# Antibody variants against a head decoration protein

The starting design is an antibody Fv modelled on a head decoration protein from Negativicutes. Its heavy chain rests against several target strands, while its light chain meets the adjoining loops. All structures and outcomes here come from computation, with no binding measured.

Target: MAELVNAINTFTYDNLIGSTEPAAILHNETIVSGSGKLSRGSVLGKITASGKLTLANSTKTDGSQTGNCILAEDVDATSADVVAPVYVTGTFNREALTFGGTDTAAAHEDALRNLNIYLTSIQ

Starting design: VH: QVQLVQSGAEVKKPGASVKVSCKASGYNFLLSFMHWVRQAPGQGLEWMGRIIIQLGLTKYAPRLQDRVTMTRDTSTSTVYMELSSLRSEDTAVYYCARDLLFNPFDYWGQGTTVTVSS VL: DVVMTQSPLSLPVTLGQPASISCKSSQSLLYNNGENSLHWFQQRPGQSPRRLIYKASNRASGVPDRFSGSGSGTDFTLKISRVEAEDVGVYYCMQEIGGKATFGQGTRLEIK

Numbering is sequential along each chain, and antibody residues are marked heavy or light. Heavy Arg50 forms a salt bridge with target Glu73, while heavy Asp99 and light Glu96 pair with target Arg40. CDR-L1 lies along target Lys37 to Ser39, and CDR-L3 hydrogen-bonds to the backbone of target Asp74.

## Around target Glu73 and CDR-H1

Trial 1. What happens when heavy p.Gly26Arg in CDR-H1 is combined with heavy p.Arg50Asn in CDR-H2?

Prediction: The variant is expected to be a weaker binder than the start. Heavy position 26 makes no lasting contact before or after. The short, neutral heavy Asn50 loses the salt bridge to target Glu73, the pose shifts, and heavy Lys59 pairs with that glutamate instead. Losing the arginine is the likely cause, though the two replacements are not separated.

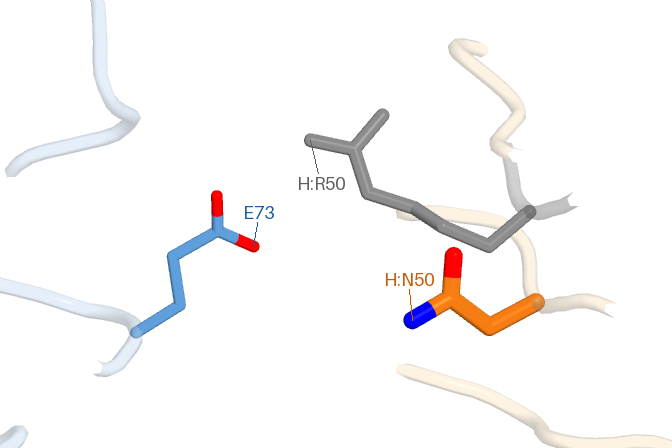
Heavy p.Arg50Asn is shown beside target Glu73, with the old side chain gray, the new one orange and the target blue. The close-ups each come from a single predicted structure, whose polar contacts are dashed; the text follows the consensus of the predictions, so the two can differ.

Trial 2. How does light p.Gly99His in CDR-L3 fare?

Prediction: It is predicted to bind more weakly. The glycine only grazes target Glu73 and Asp74, whereas histidine hydrogen-bonds to Glu73 and packs against it and target Val75 and Ala84. However, neighboring light Gly98 loses its backbone hydrogen bond to target Asp74. Making room for the ring may cost more than the new contacts repay.

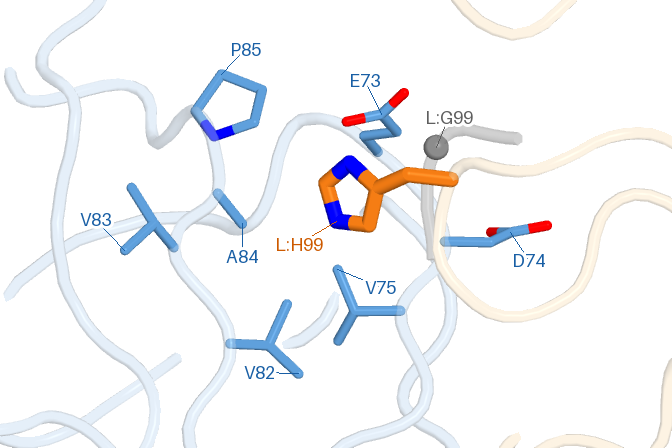
Light p.Gly99His is shown with target Glu73, Asp74, Val75 and Ala84.

Trial 3. What does heavy p.Leu30Tyr do in CDR-H1?

Prediction: Modelled binding is about the same. The leucine just brushes target Phe11, and tyrosine finds no stable partner, so little is lost or gained.

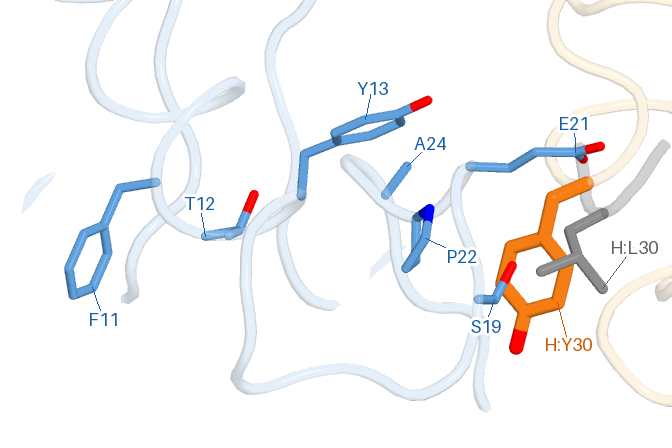
Heavy p.Leu30Tyr appears with target residues including Phe11, Tyr13 and Ala24.

Trial 4. In the same loop, what follows from heavy p.Gly26Pro?

Prediction: The variant is expected to be a comparable binder. Proline restricts the backbone far more than glycine, but neither residue keeps contact with the target.

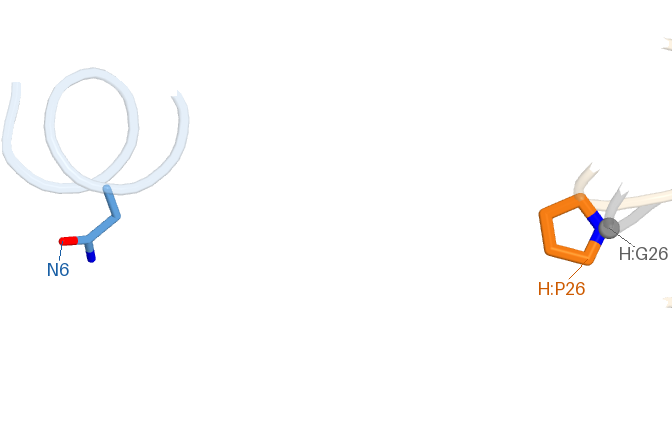
Heavy p.Gly26Pro is shown with target Asn6.

Trial 5. What is the effect of heavy p.Arg50Tyr?

Prediction: A weaker binder is expected. Tyrosine hydrogen-bonds to target Glu73 and rests against it, but cannot form a salt bridge. Again the pose shifts and heavy Lys59 takes over that pairing, while heavy Phe33 and Ile52 lose their packing against target Pro85. Together with trial 1, this suggests that arginine's charge and reach help seat the heavy chain.

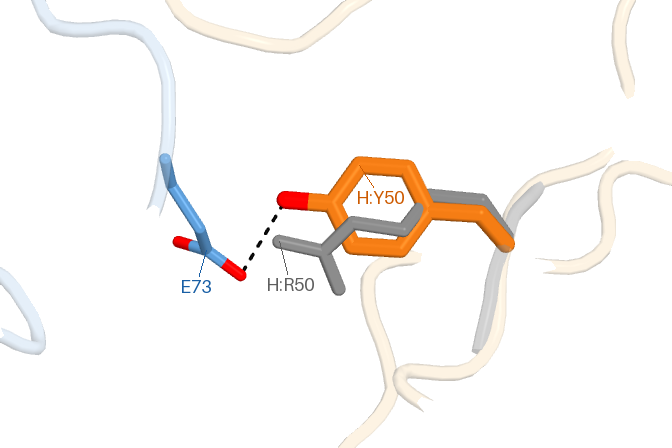
Heavy p.Arg50Tyr is shown at target Glu73, with the old binder laid onto the new pose.

## Along target Lys37 to Gly41

Trial 6. How does light p.Ser28Phe in CDR-L1 compare with the start?

Prediction: It is predicted to bind about as tightly. This position hydrogen-bonds to target Lys37 through its backbone, which probably explains why a very different side chain is tolerated.

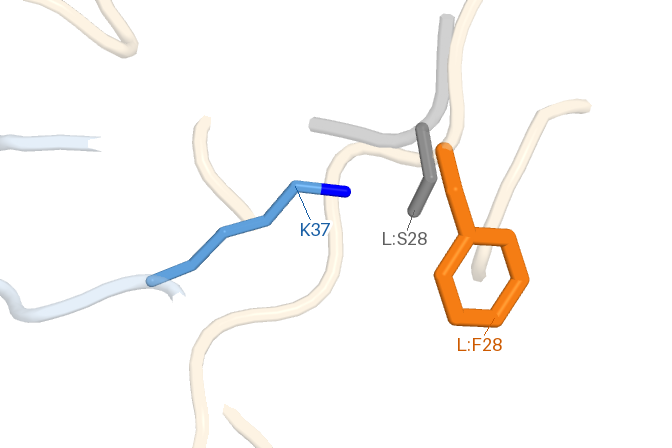
Light p.Ser28Phe appears beside target Lys37.

Trial 7. What comes of pairing heavy p.Arg50Ala with heavy p.Phe102His in CDR-H3?

Prediction: This is expected to be a far weaker binder. The variant cannot be placed reliably on the target, so its contacts are unknown. Alanine removes the charge that pairs with target Glu73, and histidine puts a more polar ring where phenylalanine lies against target Gly41 and Ala96. Either or both could be responsible. The start remains the best design so far.

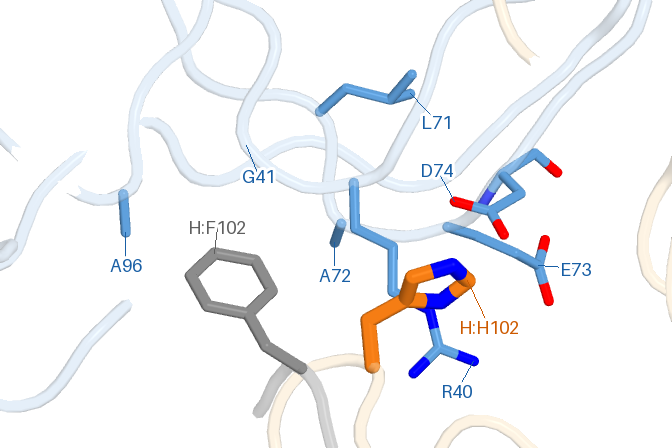
Heavy p.Phe102His is laid onto the earlier design's pose, near target Arg40, Gly41, Glu73 and Ala96.

Trial 8. What happens when light p.Tyr31Phe removes a hydroxyl from CDR-L1?

Prediction: The variant is predicted to bind more tightly and becomes the best design so far. Both rings pack against target Lys37, Leu38, Ser39 and Asp74, and light Asn32 loses its packing against Lys37, so the contacts do not explain the gain. One possibility is that the hydroxyl is costly to bury without a good hydrogen-bond partner.

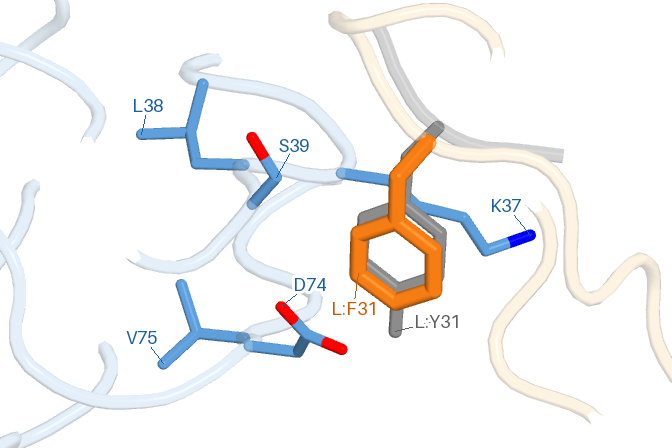
Light p.Tyr31Phe is shown among target Lys37, Leu38, Ser39, Asp74 and Val75.

Trial 9. With light Phe31 carried forward, what does light p.Glu35Asp do?

Prediction: Expected binding is essentially unchanged. The glutamate has no persistent target contact, and the shorter aspartate keeps the same charge while only skimming target Ser39. The replacement is not kept.

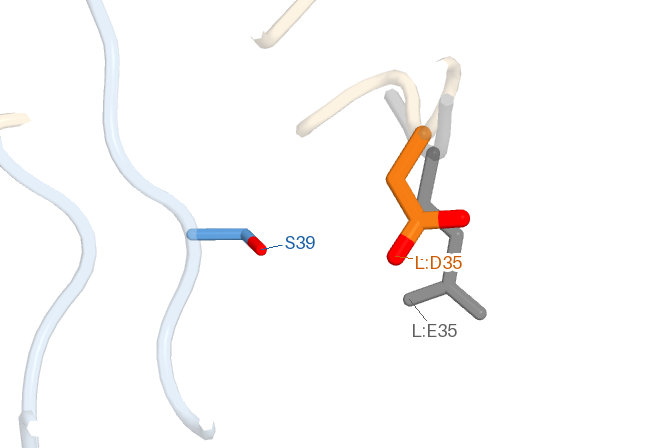
Light p.Glu35Asp is shown near target Ser39, with the old binder laid onto the new pose.

Trial 10. How does light p.Asn33Pro, also in CDR-L1, fare?

Prediction: A binder of similar strength is expected. Proline keeps the packing against target Thr98 but gives up the hydrogen bond to target Ser39. The backbone of light Asn32 gains hydrogen bonding to that serine, which may compensate. The best design so far retains light Asn33.

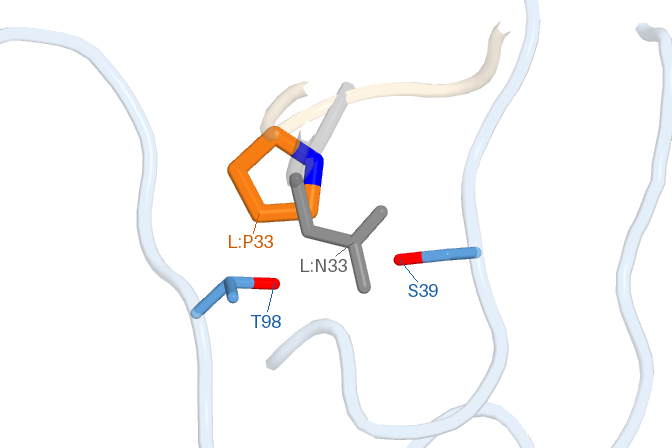
Light p.Asn33Pro appears with target Ser39 and Thr98.

## CDR-H2 and CDR-H3

Trial 11. What results from heavy p.Leu57Thr in CDR-H2 together with heavy p.Leu101Tyr in CDR-H3?

Prediction: The variant is expected to be a stronger binder, and both replacements carry forward. Heavy Leu57 packs against target Asn28, which the smaller threonine hardly reaches here. At heavy position 101, tyrosine keeps a backbone hydrogen bond to target Arg40 and trades packing against target Arg40 and Tyr87 for Asp14 and Ile17. Light Lys55 also gains a salt bridge to target Asp74. This trial alone cannot divide the credit.

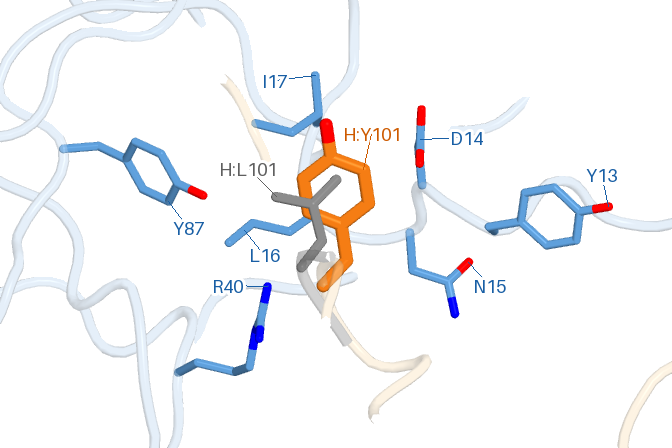
Heavy p.Leu101Tyr is shown with target Asp14, Ile17, Arg40 and Tyr87.

Trial 12. What if heavy p.Tyr101Leu restores the leucine while heavy Thr57 stays?

Prediction: Predicted binding holds about level. Leucine returns to target Tyr87, giving up the contacts with target Asp14, Ile17 and Arg40. Either side chain therefore seems adequate, which points to heavy Thr57 as the likelier source of the preceding gain. A small polar residue may suit target Asn28 better than leucine does. The best design so far keeps heavy Tyr101.

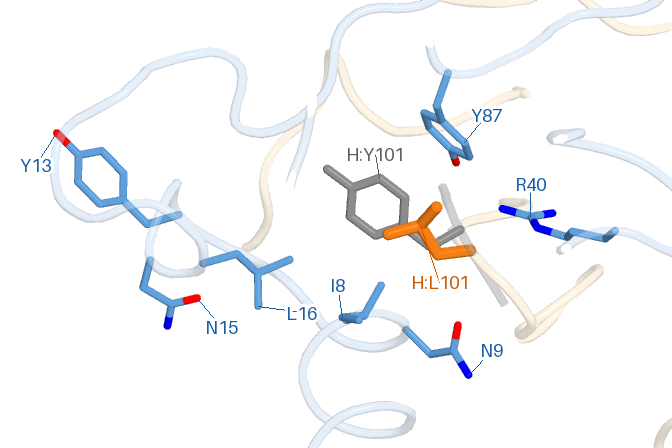
Heavy p.Tyr101Leu appears with target residues including Tyr13, Arg40 and Tyr87.

## CDR-L3 and target Asp74 to Asp76

Trial 13. What is the effect of light p.Gly98Asn?

Prediction: This variant is predicted to bind more tightly and becomes the best design so far. Asparagine preserves the backbone hydrogen bond to target Asp74, adds a side-chain hydrogen bond to the backbone of target Asp76, and packs against target Val82. Light Ile97 loses contact with target Val75, but the additions apparently outweigh that. Unlike the histidine in trial 2, this side chain fits without breaking the backbone pairing.

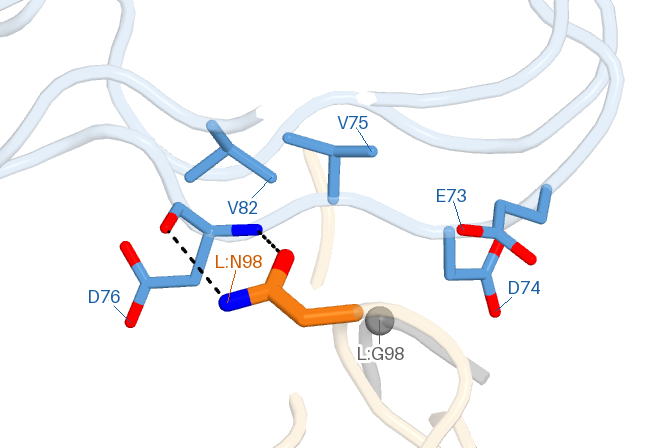
Light p.Gly98Asn is shown with target Asp74, Asp76 and Val82.

Trial 14. How does light p.Ser28Glu fare in combination with light p.Asn98Val?

Prediction: A much weaker binder is expected, so neither replacement is kept. Light position 28 retains its backbone bond to target Lys37, as does light position 98 to target Asp74. Valine, however, has no polar group for target Asp76 and packs against target Val75 instead of Val82. Heavy Lys59 also loses a hydrogen bond to target Val83, and light Ile97 leaves Asp76. Trials 6 and 13 make valine the likelier cause, but the glutamate's added charge is not tested alone.

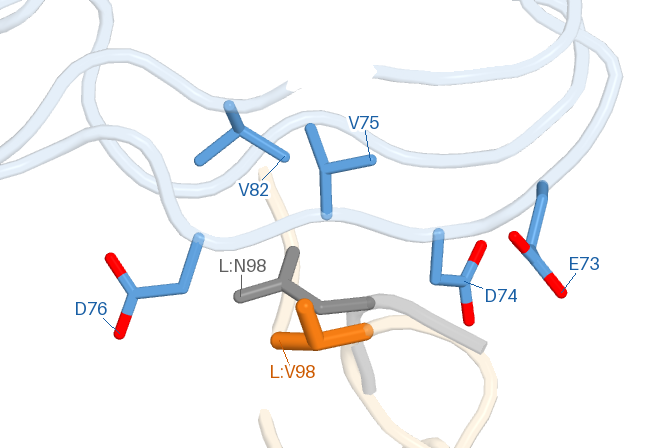
Light p.Asn98Val appears with target Asp74, Val75, Asp76 and Val82.

## The whole interface

The best design overall comes from trial 13 and is predicted to bind far more tightly than the start. It carries heavy p.Leu57Thr and p.Leu101Tyr with light p.Tyr31Phe and p.Gly98Asn.

Final design: VH: QVQLVQSGAEVKKPGASVKVSCKASGYNFLLSFMHWVRQAPGQGLEWMGRIIIQLGTTKYAPRLQDRVTMTRDTSTSTVYMELSSLRSEDTAVYYCARDLYFNPFDYWGQGTTVTVSS VL: DVVMTQSPLSLPVTLGQPASISCKSSQSLLFNNGENSLHWFQQRPGQSPRRLIYKASNRASGVPDRFSGSGSGTDFTLKISRVEAEDVGVYYCMQEINGKATFGQGTRLEIK

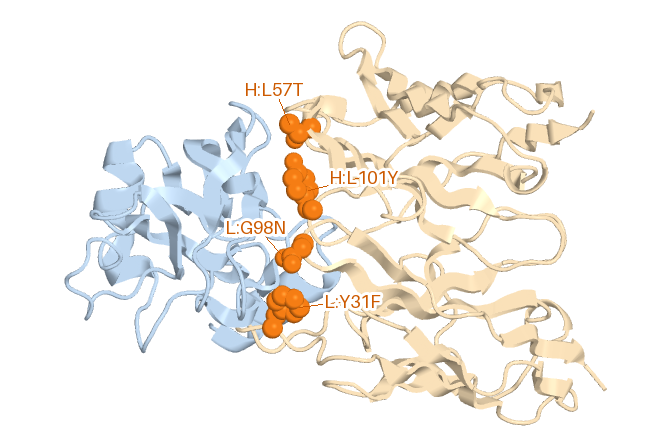
The final complex shows the target in pale blue and the binder in pale orange, with side chains that differ from the start as orange spheres.

On the heavy chain, the predictions favor a long, positive arginine at position 50 facing target Glu73. They probably also favor a small polar residue at 57, where threonine hydrogen-bonds to target Asn28 in the final model. Heavy position 101 accepts leucine or tyrosine.

On the light chain, they favor a ring without a hydroxyl at position 31, against target Lys37 to Ser39, and an asparagine at 98 that reaches the backbone of target Asp76 while staying paired with Asp74. The single replacements tried at heavy 26 and 30 and light 28, 33 and 35 make little difference.

The predictions argue against neutral residues at heavy 50 and a bulky histidine at light 99. Valine at light 98 and histidine at heavy 102 also warrant caution, though each appears only alongside another replacement.